# Substitutions in a minibinder against a Streptomycetaceae collagen-like protein

The target is a collagen-like protein from Streptomycetaceae, possibly a single domain of it.

Target sequence: MAMRGTPARRAAVVGGPLVGVLREVDRRSRSTTRVRGPVAQPVEGREGPPGPQGPPGPPATRTAAAVVETGADGSVRWDFAEAFAAPPVVGALLVTPGGGQLLTATLEEVTAAYAVVRVWRHKGGRSYAADPGQAVHLTATAAS

Starting binder: SKELEKIVDDFLDALEAEPADTARQGRFRNKFLDALEDLWDEVENGELSEEDFYNMVMEVAEDLDLYNDNFTPEQREALKEFLEDYEEAYDKEQ

A model of the two together, with the target as the first chain:
Amino acid sequence: MAMRGTPARRAAVVGGPLVGVLREVDRRSRSTTRVRGPVAQPVEGREGPPGPQGPPGPPATRTAAAVVETGADGSVRWDFAEAFAAPPVVGALLVTPGGGQLLTATLEEVTAAYAVVRVWRHKGGRSYAADPGQAVHLTATAAS
Amino acid sequence: SKELEKIVDDFLDALEAEPADTARQGRFRNKFLDALEDLWDEVENGELSEEDFYNMVMEVAEDLDLYNDNFTPEQREALKEFLEDYEEAYDKEQ
Repeated sequence: MAMRGTPARRAAVVGGPLVGVLREVDRRSRSTTRVRGPVAQPVEGREGPPGPQGPPGPPATRTAAAVVETGADGSVRWDFAEAFAAPPVVGALLVTPGGGQLLTATLEEVTAAYAVVRVWRHKGGRSYAADPGQAVHLTATAAS
Repeated sequence: SKELEKIVDDFLDALEAEPADTARQGRFRNKFLDALEDLWDEVENGELSEEDFYNMVMEVAEDLDLYNDNFTPEQREALKEFLEDYEEAYDKEQ
């Protein structure tokens, strides 16, 4: 039995969810990738500016930071400006969109040269890829 | 029906597993997933028949232009297979 009737068209599909998502995407698109924020040089246990004569302190722990937006499948690939010696410790914090969406991030891959984060949207007990344009604040800290 | 619920659940899982190639495709997949979840909630609440669900899903897919570039070829195939499986299972239960 073919179920291809012509039911009364639901305006909500054409007007409601599509319109709402387009406004949200436009808001996120204006949240462009910023110039890399201040790189916090890790604070070693050393006090203030040293005199020039002493031996150097331990190398500062390298850190990197970026704000990157998700692509089509909710993922972010962040290529480090300079590779780390080993895969770094990566942190991610999401900018929550309006409307109370529940978002989470998972770290899918980390190498010395890049990291991949996937952002998930949760609705109805299911997890989907987040909309493209979701801003993610990323940090990478040298593991050793 | 539990068989129809499983077919819907399996399709939603398949769409989650298929990558979108473009930002537009990702947005339209999410619009479609949202619509399906809302429509299936109405079926579970007794506010929409399982037959009307099928017809409305076809309508949503056409309105979102999902048989074209708003879905990937893999997603288009999954949608067609889903509609065929749903209709077949519905017809068997009548």

Every structure and binding outcome here comes from a prediction, not a measurement.

## E16H and A20M

Binder Glu16, on helix 1, rests against target Tyr128, and Ala20, in the following loop, touches target Ala72. Together, these substitutions are expected to reduce affinity, so the starting design remains the template. The variant has no reliable placement on the target, and neither change can be blamed individually.

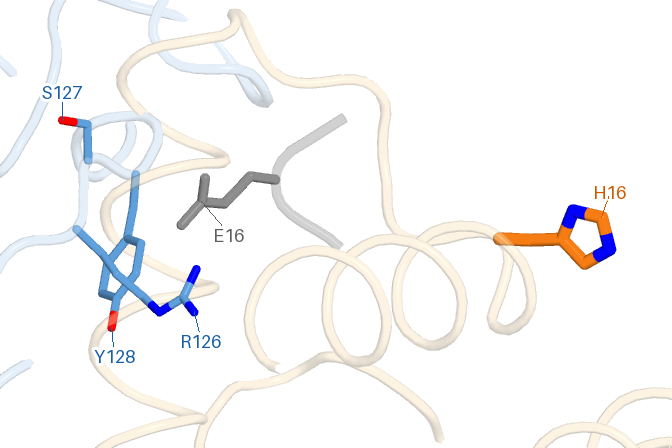
E16H laid onto the earlier pose near target Arg126 and Tyr128, with the old side chain gray, the new one orange and target residues blue. These views use one predicted model apiece and draw its polar contacts as dashes; some don't hold up in repeat predictions, and the text doesn't count them.

## D91S

Asp91 lies on binder helix 4 and makes no consistent contact with the target. With serine there, predicted binding is essentially unchanged, and the substitution is not kept. The pose is uncertain, but the result fits a position outside the interface.

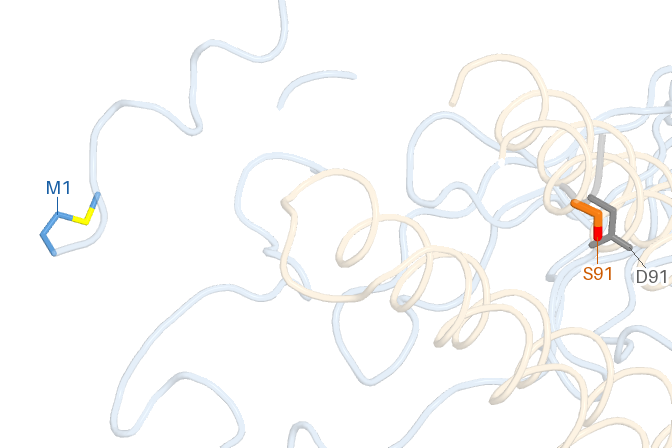
D91S, shown with target Met1.

## E37K and D63S

Glu37, on binder helix 2, forms a salt bridge with target Arg126 and both hydrogen-bonds to and leans against target Tyr128. Asp63, on helix 3, has no regular target partner. The pair comes out behind in the prediction and is dropped.

No dependable pose emerges. A lysine beside target Arg126 and Lys123 would plausibly be repelled, although D63S could also contribute.

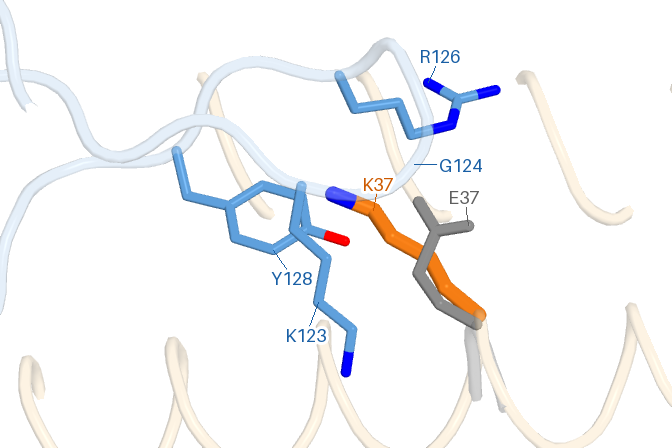
E37K laid onto the earlier pose, with target Lys123, Arg126 and Tyr128.

## E87A

Binder Glu87, on helix 4, has no lasting contact with the target. Predicted binding is reduced with alanine, so glutamate stays. The variant cannot be placed with confidence, and the contacts do not explain the loss.

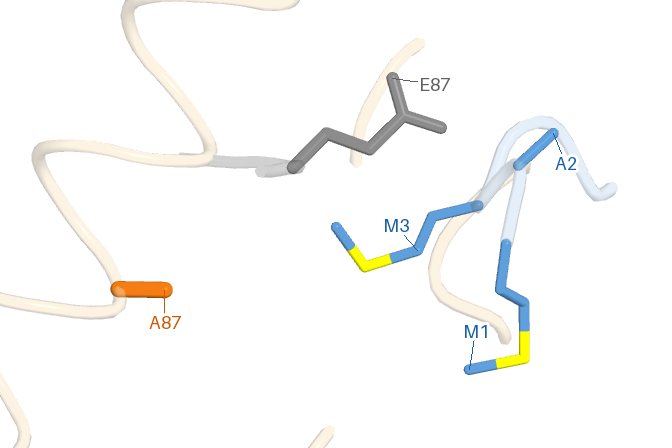
E87A laid onto the earlier pose, with target Met1, Ala2 and Met3.

## N55D and Y90W

Neither Asn55 on binder helix 3 nor Tyr90 on helix 4 consistently reaches the target. Adding a negative charge and a larger aromatic ring leaves predicted binding about the same, and neither is carried forward. The pose is too uncertain to assign new contacts.

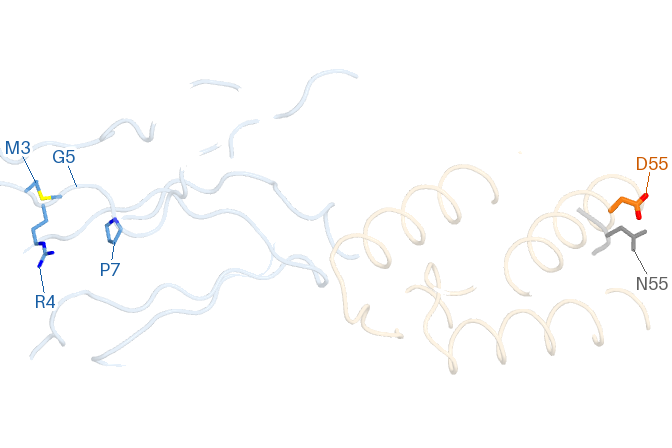
N55D, shown with target Met3, Arg4, Gly5 and Pro7.

## L39F and D63E

Leu39 on binder helix 2 and Asp63 on helix 3 both lack a stable target partner. This variant comes out roughly level in the prediction, so the template stands. Its placement is unreliable, but both substitutions preserve the side chain's general chemistry, which may explain why they are tolerated.

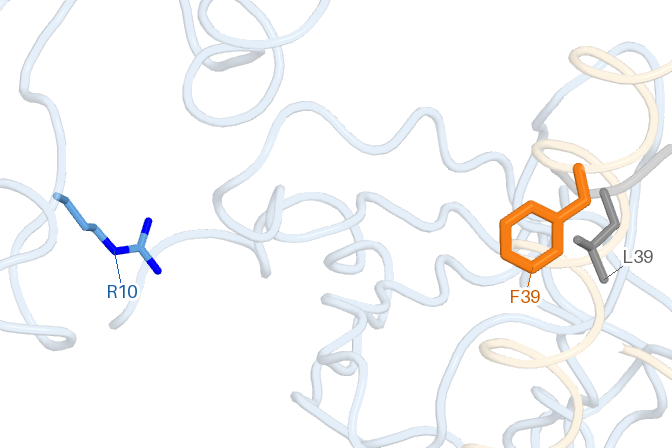
L39F, shown with target Arg10.

## A23D and R27L

Ala23 and Arg27, a turn apart on binder helix 2, both touch Pro132 in a target loop. The combination is expected to enhance affinity, and both substitutions enter the template.

The binder shifts. Asp23 keeps the Pro132 contact, forms a salt bridge with target Arg36 and hydrogen-bonds to the backbone of target Ala72. Leu27 settles against target Val25, Asp131 and Pro132. Binder Ala20 gains a backbone hydrogen bond with target Asp73, while binder Arg24 pairs with target Asp26 but also approaches the like charge of target Arg30. Leucine probably suits the nonpolar proline ring, and aspartate adds polar links, but their contributions cannot be separated here.

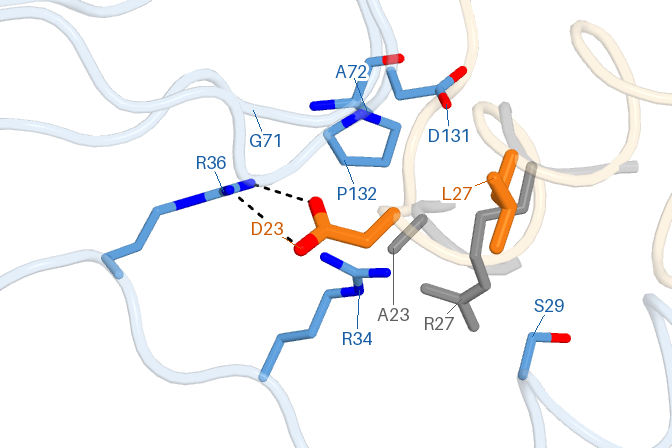
A23D and R27L, with the old binder laid onto the new pose near target Arg36, Ala72, Asp131 and Pro132.

## L36V

Leu36, on binder helix 2, only grazes target Leu18. Predicted binding is improved with the smaller valine, which is carried forward.

Val36 itself makes no persistent target contact, but the pose moves again. Binder Glu16 gains a salt bridge with target Arg118, and binder Arg29 hydrogen-bonds to the backbone of target Ala72. Binder Ala20 leaves that alanine, and binder Arg24 loses both its attractive and its repulsive neighbor. The benefit therefore seems indirect, perhaps through how the helix sits on the target.

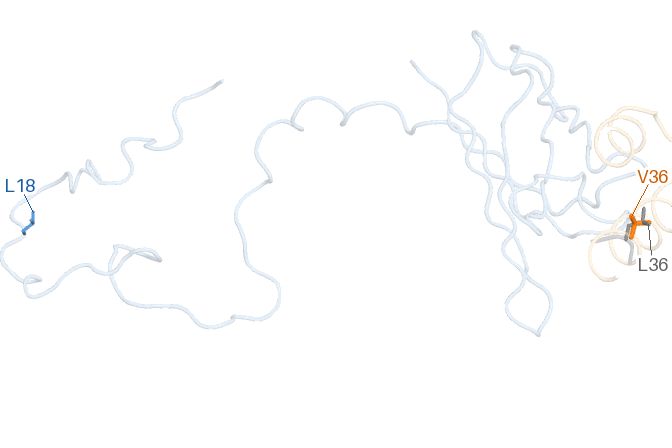
L36V, shown with target Leu18.

## E37I

In the template, binder Glu37 lies against target Lys123 and Tyr128, with a salt bridge to Arg126 and a hydrogen bond to Tyr128. Isoleucine comes out ahead in the prediction and joins the template.

Ile37 gives up both polar bonds and nestles among all three target residues. Binder Glu16 switches its salt bridge from target Arg118 to Arg126, and binder Asn30 moves from target Arg121 to Tyr128. Lysine and arginine have long hydrocarbon stems, which together with a tyrosine ring can form a nonpolar patch. Isoleucine likely covers that patch while Glu16 takes over the charge pairing.

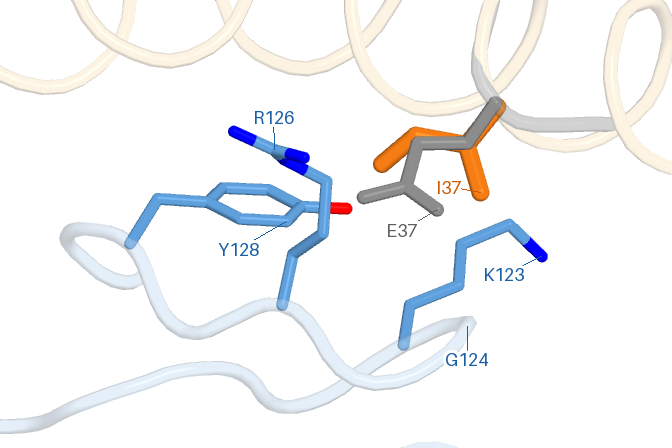
E37I, with the old binder laid onto the new pose beside target Lys123, Arg126 and Tyr128.

## N30W

Asn30, midway along binder helix 2, touches target Tyr128 and hydrogen-bonds to target Asp131 and the Ala129 backbone. Tryptophan is expected to reduce affinity sharply, so asparagine is retained.

The model finds no convincing pose. The bulky indole probably cannot fit this space or reproduce the small amide's hydrogen bonds.

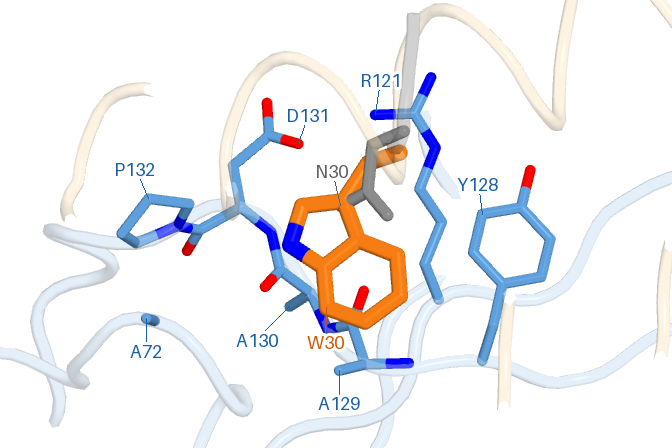
N30W laid onto the earlier pose, with target Tyr128, Ala129 and Asp131.

## I37V and D38Y

On binder helix 2, Ile37 contacts target Lys123, Arg126 and Tyr128, and neighboring Asp38 forms a salt bridge with Lys123. Predicted binding is greatly reduced, and the pair is discarded.

Val37 touches only target Gly124, and Tyr38 finds no stable partner. Lost nonpolar contact and lost charge pairing could both matter, and this variant does not distinguish them.

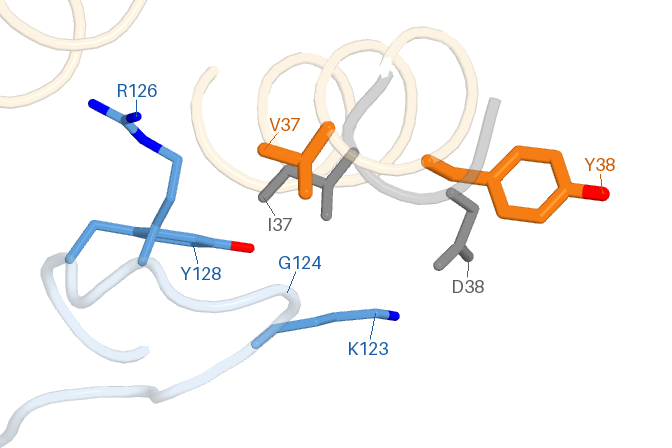
I37V and D38Y, shown with target Lys123, Gly124, Arg126 and Tyr128.

## D23P

Binder Asp23, near the start of helix 2, now pairs with target Arg9 while holding the Ala72 backbone and touching Pro132. Proline leaves predicted binding practically unchanged, and the template keeps aspartate.

Pro23 retains only the Pro132 contact. Either the polar bonds contribute little, or proline, which is often comfortable in a helix's first turn, offsets their loss.

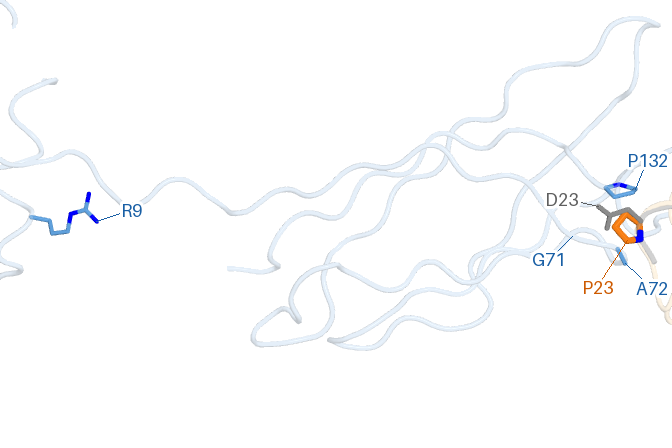
D23P, shown with target Arg9, Ala72 and Pro132.

## L12Y

Leu12, on binder helix 1, lies against target Arg126. The tyrosine variant falls behind in the prediction and is set aside.

Tyr12 still touches Arg126, but binder Glu16 no longer nestles against that arginine. The larger ring may disturb the close fit around it.

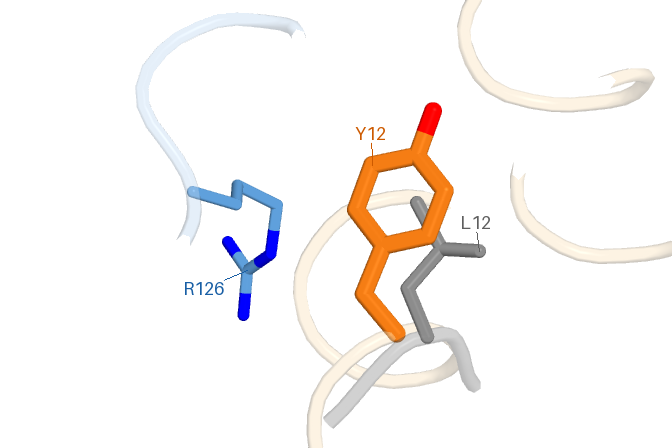
L12Y, shown with target Arg126.

## D34W

Asp34, on binder helix 2, forms a salt bridge with target Arg121, touches Lys123 and hydrogen-bonds to Tyr128. Tryptophan comes out far behind in the prediction and is not adopted.

In a shifted pose, Trp34 lies against Arg121 and Lys123 but makes neither polar bond. Unlike at binder position 37, nonpolar contact apparently cannot make up for the acid here, although tryptophan's bulk may also be responsible.

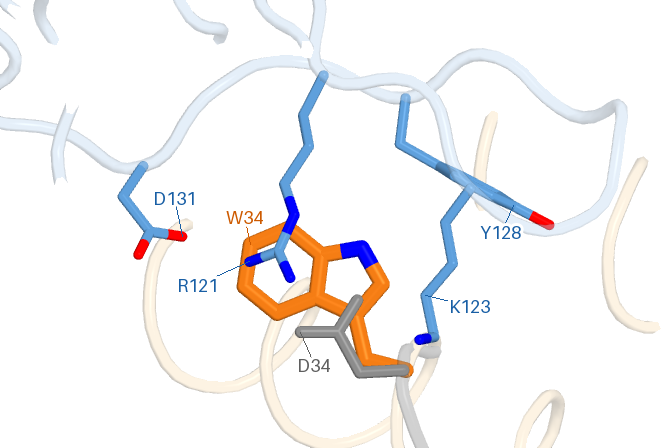
D34W, shown with target Arg121, Lys123 and Tyr128.

## L33V

Leu33, on binder helix 2, presses against target Tyr128. Shortening it to valine is expected to reduce affinity, so leucine stays.

Val33 still reaches Tyr128, but the binder adopts a different pose. Leucine's extra length may be what allows this contact without displacing the rest of the interface.

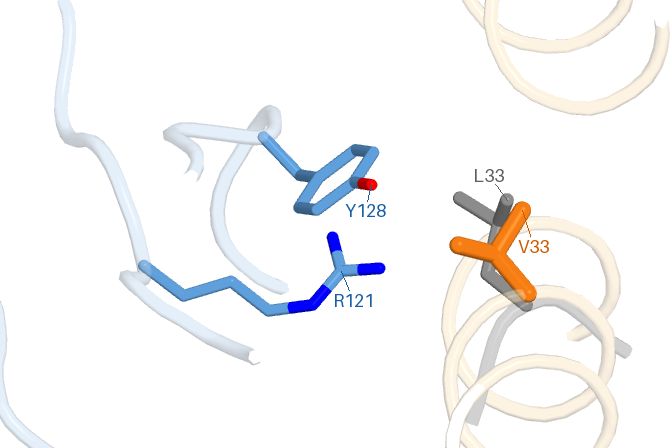
L33V, with the old binder laid onto the new pose near target Arg121 and Tyr128.

## E16L

Binder Glu16, on helix 1, lies across target Arg126 and Tyr128 and forms a salt bridge with the arginine. Predicted binding is reduced with leucine, and the template is left as it is.

Leu16 keeps only the Tyr128 contact, the pose shifts, and binder Ile37 loses touch with Arg126. The glutamate probably helps hold that arginine where Ile37 can meet it.

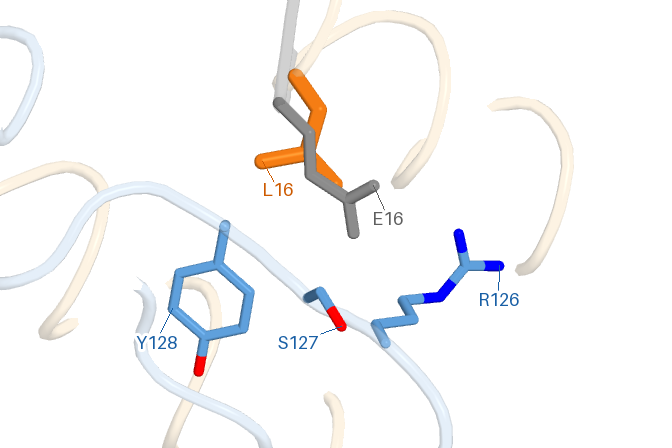
E16L, shown with target Arg126, Ser127 and Tyr128.

## What the predictions favor

The best design carries A23D, R27L, L36V and E37I. Its predicted binding is far better than the starting design's, and its interface is modelled with confidence.

Final binder: SKELEKIVDDFLDALEAEPADTDRQGLFRNKFLDAVIDLWDEVENGELSEEDFYNMVMEVAEDLDLYNDNFTPEQREALKEFLEDYEEAYDKEQ

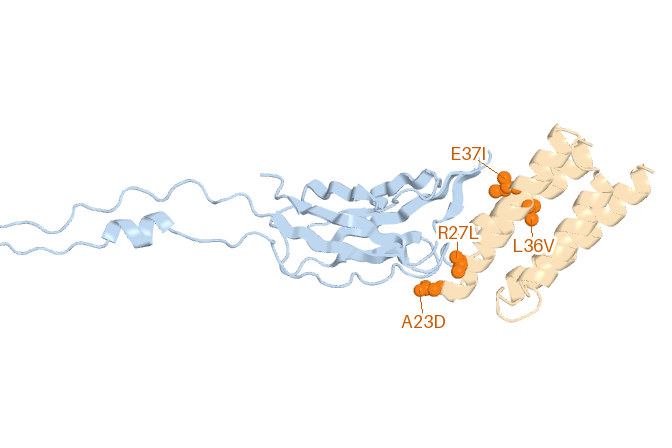
The whole final complex, with the target pale blue, the binder pale orange and side chains that differ from the start as orange spheres.

The predictions favor a binder that meets the target's basic strand residues with acids and covers their stems and Tyr128 with aliphatic side chains. Binder Asp9, Asp13 and Glu16 pair with target Arg126, Asp34 with target Arg121, and Asp38 with target Lys123. Single substitutions support the acids at 16 and 34, whereas Asp38 changes only in a pair, and Asp9 and Asp13 are untested.

The preferred nonpolar residues on the binder are Leu12, Leu33 and Ile37, with Leu27 covering target Pro132. Binder position 30 appears to need a small hydrogen-bonding side chain such as asparagine. Position 23 accepts aspartate or proline, and valine at 36 seems to help indirectly.

The predictions argue most strongly against tryptophan at binder position 30 or 34 and against combining I37V with D38Y. They also disfavor tyrosine at 12, leucine at 16, valine at 33 and, less certainly, lysine at 37. No variant with a change on helix 3 or 4 improves predicted binding, and E87A reduces it even though Glu87 has no consistent target contact.